# Mutating a minibinder against nicotinate-nucleotide adenylyltransferase

The target was nicotinate-nucleotide adenylyltransferase from Zhouia amylolytica.

Target sequence: MKTFIFGLVFLGFTNLTAAQEVIASVNYDNSSFKSELTTPLKNSEYLSNFDTKNVSEVISDFQKYVANYDLANAKIYTSEDPSIYHISFSEGNNRVEATYNQEGALISCIEKYENVRLPLTISSKIARQYPDWEFNKVHCTIKYVKNSDAIIAYEVAIKKDSKRKTVKYTL

Starting binder: MTPRELLEKISDEIAEFVASGEPKPIERLTVDGLTVFLQPDGDNVVVEALDADADPLFVLRLLKAKAGDLDYFELEYQAPQ

Co-folded model of the target and the binder:
């Protein structure tokens, strides 16, 4: 708890007891959630950063699960204290670390994905800049903070003969 | 080259890509002077065709589907954006 003092924001808070941090982990099951994807979606500001031109369907599905996570009915939820919830979601090697306020609004999120589809603009750039190079692995990192645009970065490991290179593309 | 002609030429490569299971997120092919990428997206496969200057020509999505115990792919063409 930082900050405290009094304050935790002082405008009515005196110390650490005015806010709590809750930490949990959730295993995401894409197959069971996917069949229920529809509108309306929660956390639309977060989701508005993304479309088929910048993220794969695998990423989009995971993001929709995180955006619509039912915090109020989670076992870790408490309605009696104002709390910040840090929830780590995982599926295989893909991970989202999300921070929610007590109302379930996403404050921030950091996402890491492995071997996901590259946007066409990136695969086209690699084809042009690195002809005849083979692909080894793809990582995608996404950083989001409420009221800011998300930052989407792809790191692509490529190889040719004995040479190895990792190239980074930020959208 | 048409999307159908491309699929006929690389059907074995697509089958091998789907069966691979290896962490190989993108496979690069050269087909009649075109650069072709095979990319996984969950259970689906995305086929990107680029010309000699690496400009996109078309994109095909192979959408995995089931009918009972039969797995197959439905084909979706992407119109130019």
């Amino acid at each position: 708890m930082k900050t405290f003092i009094f304050g935790l924001v002082f405008l009515g808070f005196t110390n650490l007891t005015a806010a709590q941090e809750v930490i949990a982990s959730v295993n995401y099951d894409n197959s069971s959630f996917k069949s229920e994807l529809t509108t309306p979606l929660k956390n639309s500001e977060y989701l508005s950063n993304f479309d088929t031109k910048n993220v794969s369907e695998v990423i989009s599905d995971f993001q929709k699960y995180v955006a619509n996570y039912d915090l109020a009915n989670a076992k870790i939820y408490t309605s009696e204290d104002p709390s910040i919830y840090h929830i780590s979601f995982s599926e295989g090697n893909n991970r989202v670390e999300a921070t929610y306020n007590q109302e379930g609004a996403l404050i921030s999120c950091i996402e890491k994905y492995e071997n996901v589809r590259l946007p066409l603009t990136i695969s086209s750039k690699i084809a042009r800049q690195y002809p005849d190079w083979e692909f080894n692995k793809v990582h995608c990192t996404i950083k989001y903070v409420k009221n800011s645009d998300a930052i989407i970065a792809y790191e692509v490991a490529i190889k040719k003969d004995s040479k190895r290179k990792t190239v980074k593309y930020t959208l | 080259m048409t999307p159908r002609e491309l699929l006929e030429k690389i059907s074995d490569e697509i089958a091998e890509f789907v069966a691979s299971g290896e962490p190989k997120p993108i496979e690069r092919l050269t087909v009649d002077g075109l650069t072709v990428f095979l990319q996984p997206d969950g259970d689906n496969v995305v086929v990107e065709a680029l010309d000699a200057d690496a400009d996109p020509l078309f994109v095909l999505r192979l959408l995995k589907a089931k009918a009972g115990d039969l797995d197959y792919f439905e084909l979706e063409y992407q119109a130019p954006q």

Nothing here rests on measurement; every structure and every outcome is a computed prediction.

## The surface around target L120

The first design carried P56Q, and its predicted affinity fell far below that of the starting binder, which remained the incumbent. P56, in a binder loop, rested against target L120, and glutamine did the same. The contacts therefore did not explain the loss. Proline restricts the backbone and may have held this loop in a useful shape.

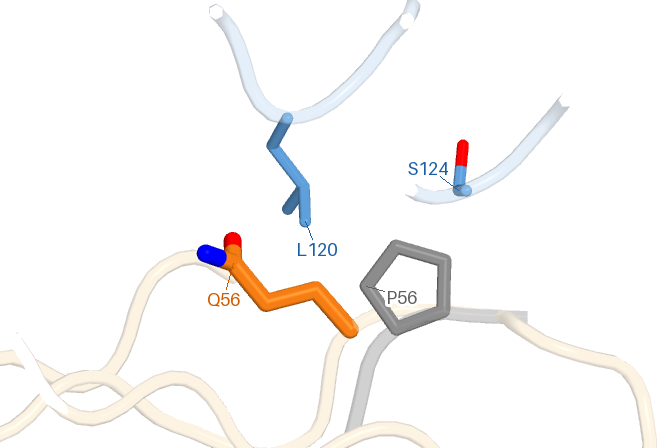
P56Q beside target L120 and S124, with the old side chain in gray, the new one in orange and target residues in blue. Each close-up shows one of several predicted models, with close polar atoms joined by dashes; the text counts only contacts that most of the models share.

E48Q, in the binder's third strand, was a predicted improvement. Glutamate had lain against target L120 and hydrogen-bonded to S123. Glutamine kept both contacts and added a hydrogen bond to the backbone of target L118. An amide can donate a hydrogen bond where a carboxylate cannot, which plausibly explained the gain. Binder P56 also reached target S124, and binder V59 reached target L120. This design became the incumbent.

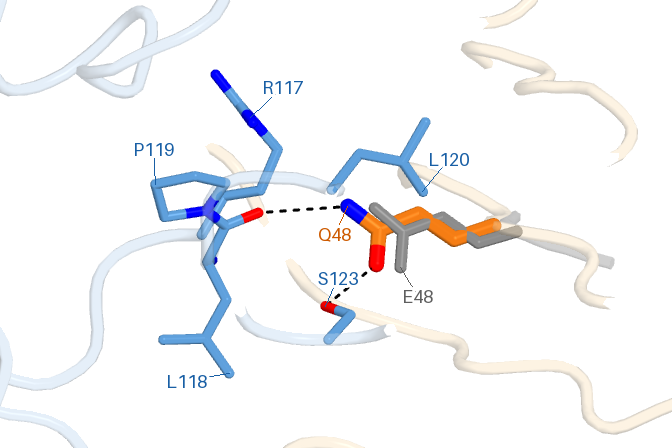
E48Q among target R117, L118, P119, L120 and S123.

Combining I14V, K24P and Q48E seemed to hurt predicted binding. Neither position 14, in the binder's first helix, nor loop position 24 made steady target contact before or after. Q48E undid the previous mutation and removed the bond to target L118, making it the likeliest cause, although its companions may have contributed. A new contact between binder P25 and target F135 did not compensate.

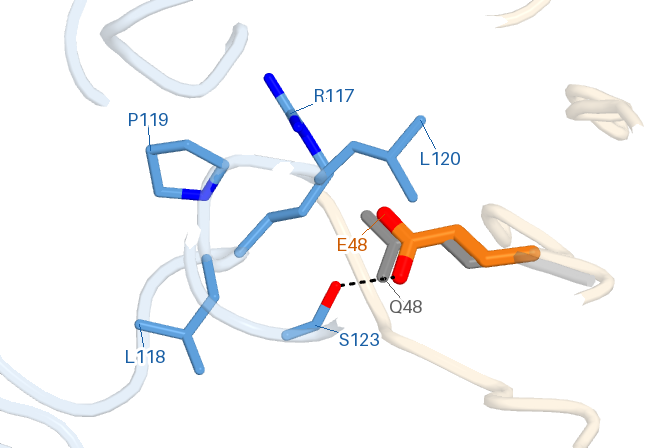
Q48E facing target R117 through L120, and S123.

The binder with P56Y was predicted to be a far weaker hit than the incumbent. Tyrosine still met target L120 but left S124. Binder L50 lost its packing against that serine, A54 lost its backbone hydrogen bond to it, and Q48 lost its bond to target L118. Replacing a compact, constrained residue with a large aromatic one apparently disturbed the neighboring contacts.

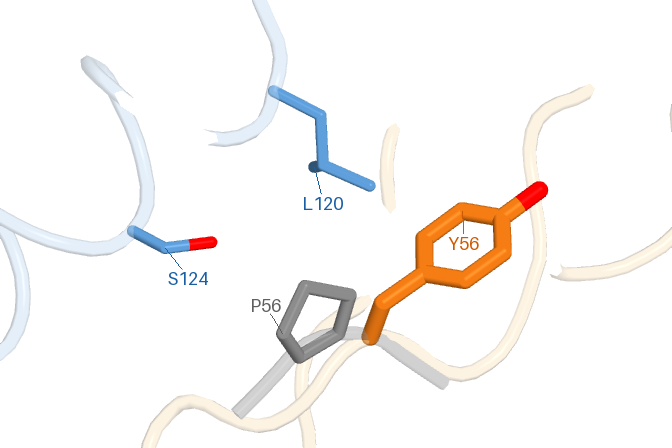
P56Y next to target L120 and S124.

## The binder's sheet and adjoining loops

With R28W, F37Q and R61N, the binder ranked far below the incumbent in predicted binding. All three were strand positions. R28 had hydrogen-bonded to the backbone of target Y130 and leaned on P131; F37 had covered target S123, A127 and F135; and R61 had formed a salt bridge with target E57. The mutant could not be placed reliably on the target, so its contacts were unknown, and no single mutation could be blamed.

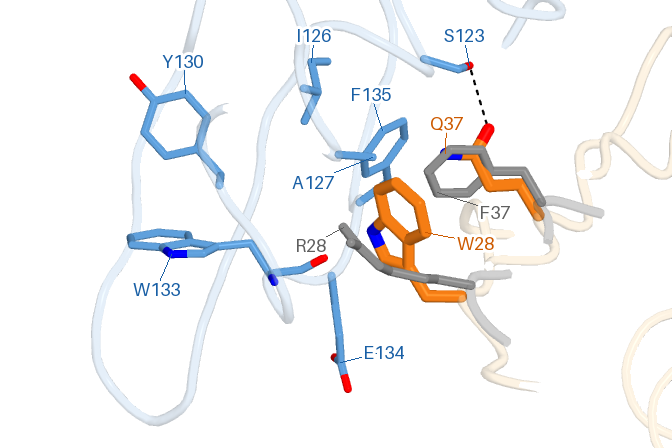
R28W and F37Q near target S123, A127, Y130, W133 and F135.

For the Q39L, L50A and D53N variant, predicted affinity dropped sharply. In the incumbent, Q39 on the second strand lay against target R117 and bonded to the L118 backbone. Binder L50, on the third strand, met target S124, and the backbone of binder loop residue D53 bonded to target R128. No dependable binding arrangement emerged for the mutant. Leucine's side chain cannot hydrogen-bond and alanine offers little packing surface, but these possible costs could not be separated.

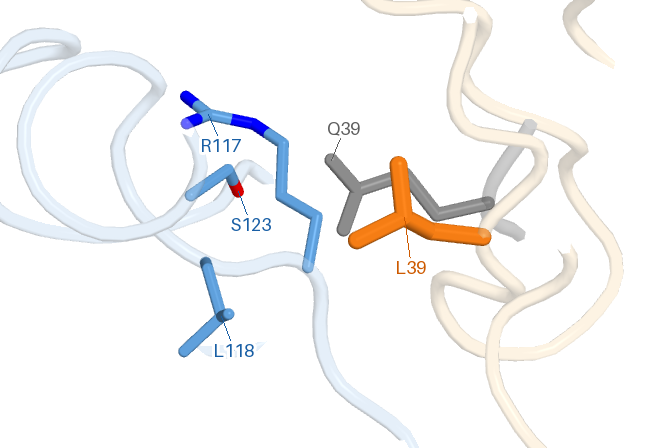
Q39L beside target R117, L118 and S123.

A54L was a predicted impairment. In this binder loop, alanine and leucine alike made backbone hydrogen bonds to target S124 and R128 and nestled against A127 and R128. The unchanged contacts offered no explanation, though a small side chain may simply have fitted more comfortably so close to the target helix.

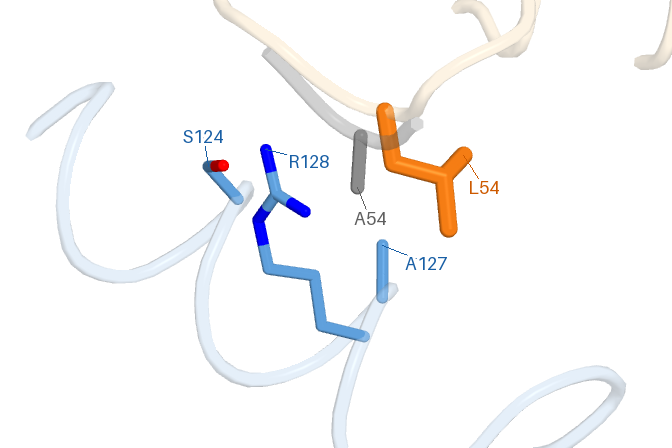
A54L alongside target S124, A127 and R128.

Together, K24P, L29I and P40A appeared to help predicted binding, and all three passed into the incumbent. Loop position 24, previously without steady contact, now grazed target F135. Position 29, in the first strand, still had no steady contact, and position 40, in the second, only brushed target R117 with either side chain. Binder P25 settled against target F135, as it had in the earlier, unfavorable design containing K24P. A subtle adjustment of the binder's shape was plausible, but no mutation could be credited alone.

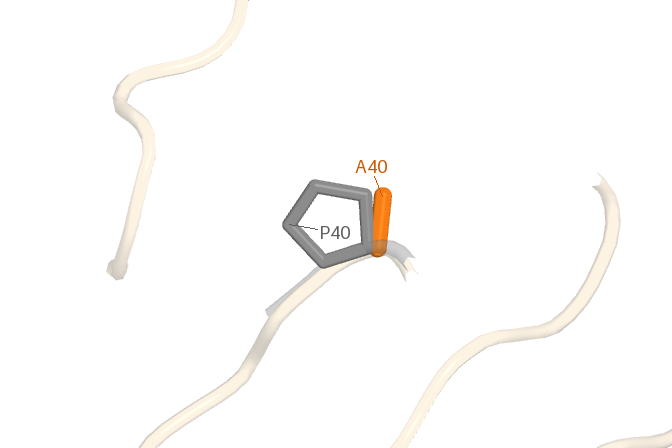
P40A on the binder, with no target residue near enough to be drawn.

The binder with F37M was predicted to be a hit comparable to the incumbent, and the mutation was not kept. Methionine retained the contact with target F135 but gave up S123 and A127, while binder R28 picked up contact with target A127. A flexible hydrophobic side chain apparently could stand in for the aromatic ring.

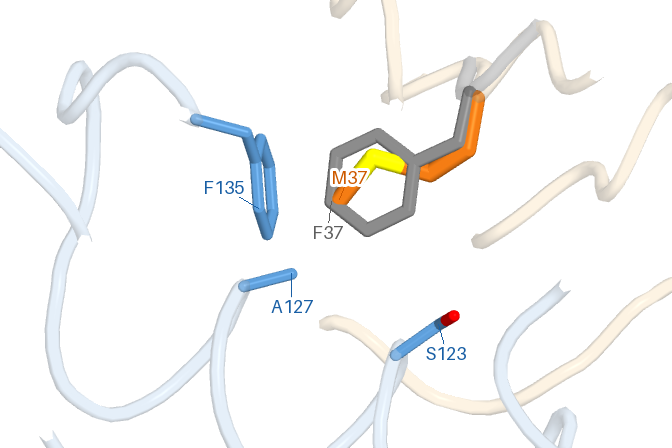
F37M facing target S123, A127 and F135.

With A40N, the binder ranked alongside the incumbent in predicted binding, and alanine stayed. Both residues made only glancing contact with target R117, which suggested that this side chain contributed little directly to the interface.

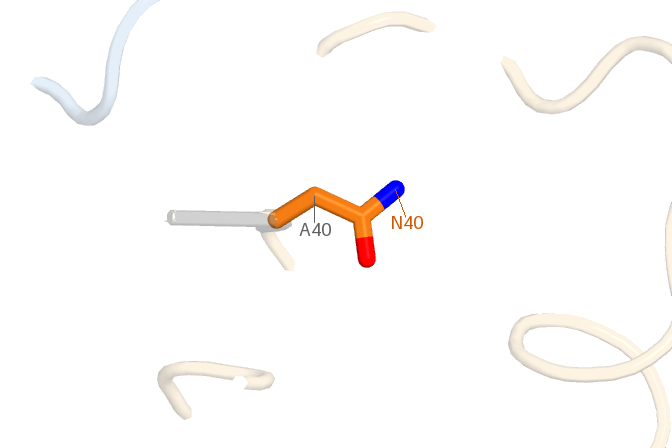
A40N on the binder, with no target residue within drawing range.

For the R28L, L50A and P80R variant, computed affinity fell steeply. Binder R28 had bonded to the backbone of target Y130 and lain along P131 and D132, whereas leucine only skimmed A127 and F135. Alanine at binder position 50 traded packing on target S124 for faint contact with L120 and S124. Loop position 80 exchanged a marginal contact with target L120 for one with target K53.

The effects spread. Binder F37 gained packing on target L120 and S124, and binder Q48 bonded to target R117 in place of S123. Binder A54 lost target A127, and binder D55 lost its salt bridge with target R128. Both designs containing L50A had fared badly, which cast suspicion on it without isolating it.

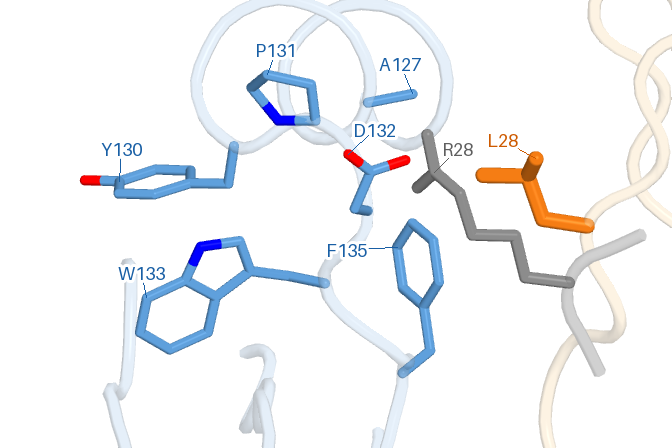
R28L near target A127, Y130, P131, D132 and F135.

## The charged patch at target E57 and R117

I26L, D41S and Q48D together amounted to a large predicted impairment. Binder loop residue I26 had rested on target L118 and F135. D41, in the binder's second strand, had contacted target S56, E57 and R117, bonded to the backbones of E57 and V58, and formed a salt bridge with R117, despite the like charge of E57 nearby. Binder Q48 had linked target L118, L120 and S123. The mutant's placement was too uncertain to read. Aspartate at 48 lacked glutamine's reach and its donor group, a reasonable but unproven contributor.

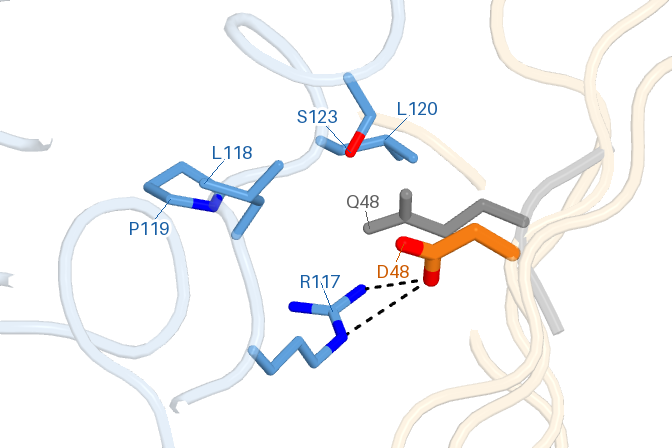
Q48D beside target R117, L118, P119, L120 and S123.

The combination of D41Y, Q48S and Q81Y seemed to hurt predicted binding severely, and again no trustworthy complex emerged. The binder's terminal Q81 had only grazed target K53. The likelier causes were the loss of D41's bonds around target E57 and R117 and the shortening of Q48, which had reached target L118 and S123. As before, positions 41 and 48 changed together, leaving their separate roles unresolved.

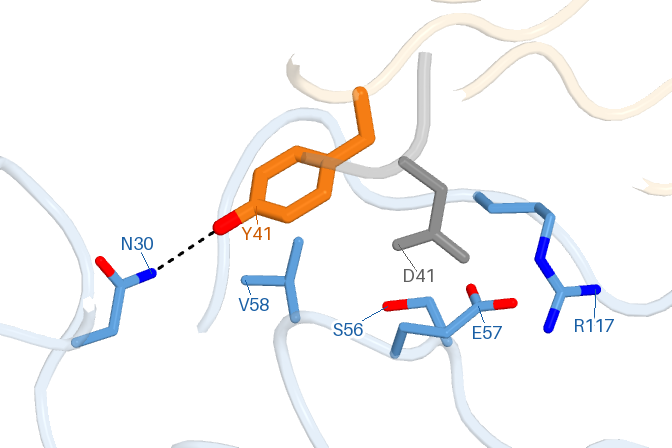
D41Y among target N30, S56, E57, V58 and R117.

The binder with N44S was predicted to be a stronger hit and became the incumbent. Asparagine, in the third strand, had hydrogen-bonded to target E57, which serine scarcely reached. Binder D41 also lost its salt bridge with target R117, and binder R61 came close to that arginine's like charge. Against these apparent costs, binder Y77 gained packing on target L120. The smaller residue may have let the binder settle toward that leucine, though the contacts alone did not clearly account for the gain.

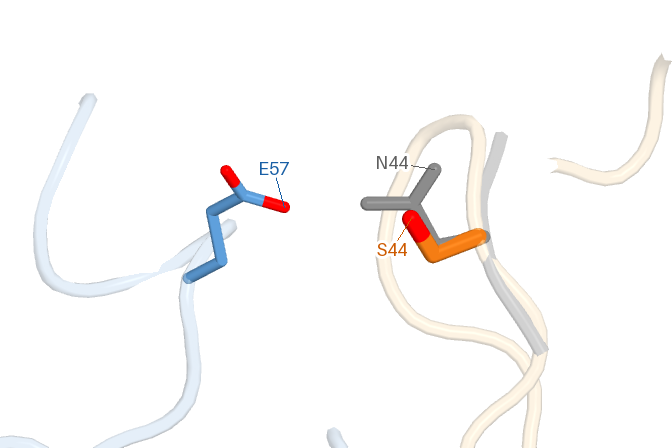
N44S next to target E57.

With V46D, the binder ranked far below the incumbent in predicted affinity. Valine, in the third strand, had lain against target R117. Aspartate did too, but formed no salt bridge of its own. Binder D41 regained its bridge to R117, while binder Y77 lost target L120. Arginine has a hydrocarbon stem as well as a charged tip, and valine may have suited that stem, whereas a partly buried carboxylate would be costly to strip of water.

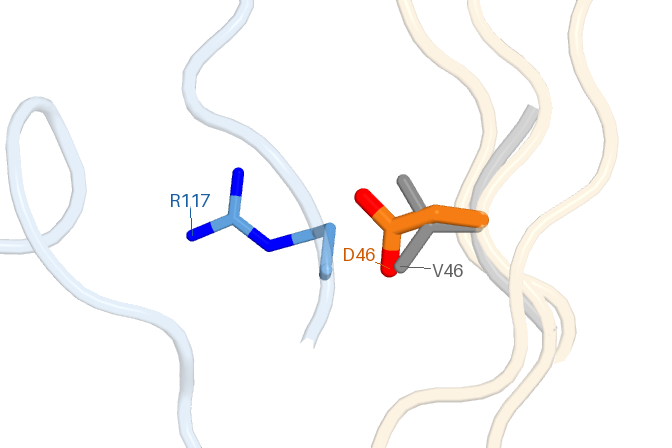
V46D against target R117.

## The loop facing target R128

For the D53Y variant, predicted affinity stayed level, and aspartate was retained. The backbone of binder D53 had hydrogen-bonded to target R128, which tyrosine only brushed. That bond appeared to be dispensable.

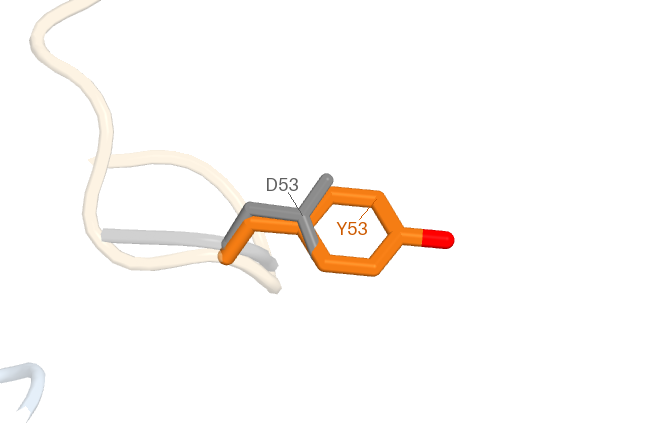
D53Y on the binder, with no target residue close enough to appear.

F37N, A54Y and P56F together were a predicted impairment. Asparagine at 37 kept only faint contact with the target patch of S123, A127 and F135, and with S124. Tyrosine at 54 preserved the contacts with target A127 and R128 but lost the backbone bond to S124, while phenylalanine at 56 met target L120 and S124 as proline had.

Elsewhere, binder P25 reached target V138, binder R28 bonded to the backbone of target P131, and binder D41 recovered its salt bridge. However, Q48 lost its bond to target L118 and Y77 left target L120. Those losses may have outweighed the gains, though no single mutation could be held responsible.

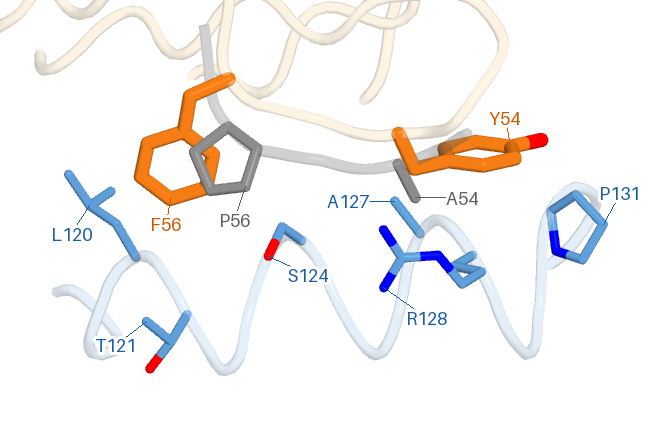
A54Y and P56F near target L120, S124, A127 and R128.

## The interface as a whole

The best design was the incumbent established by N44S. It carried K24P, L29I, P40A, N44S and E48Q, was predicted to bind far better than the starting binder, and had a confidently modelled interface.

Final binder: MTPRELLEKISDEIAEFVASGEPPPIERITVDGLTVFLQADGDSVVVQALDADADPLFVLRLLKAKAGDLDYFELEYQAPQ

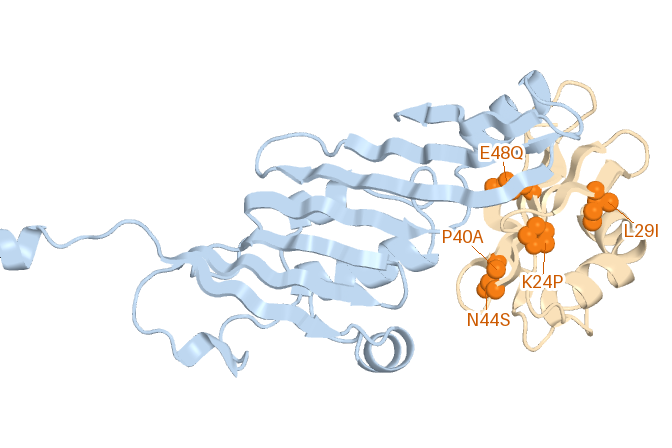
The whole final complex, with the target in pale blue, the binder in pale orange and side chains that differ from the start as orange spheres.

The predictions favored a binder that surrounded target L120, here with Q48, P56, V59 and Y77, and hydrogen-bonded to the neighboring L118 backbone through Q39 and Q48. Single mutations gave the clearest preferences: glutamine over glutamate at binder position 48, serine over asparagine at 44, valine over aspartate at 46, alanine over leucine at 54, and proline over glutamine or tyrosine at 56. Position 37, facing target F135, accepted either hydrophobic residue tested, phenylalanine or methionine.

Combined mutations gave weaker grounds for keeping binder R28 against the target's Y130 loop, binder D41 at the backbone of target E57 and V58, and binder R61 paired with target E57. The same caution applied to the amide of Q39 and the hydrophobic side chains of I26 and L50. Positions 40 and 53 each tolerated a substitution.

The predictions disfavored bulk at binder positions 54 and 56, negative charge at 46 and 48, and replacing several contact residues at once. They did not reward every polar contact: the D41 salt bridge was absent from the best design and returned in poorer ones, where the packing of Y77 on target L120 was lost.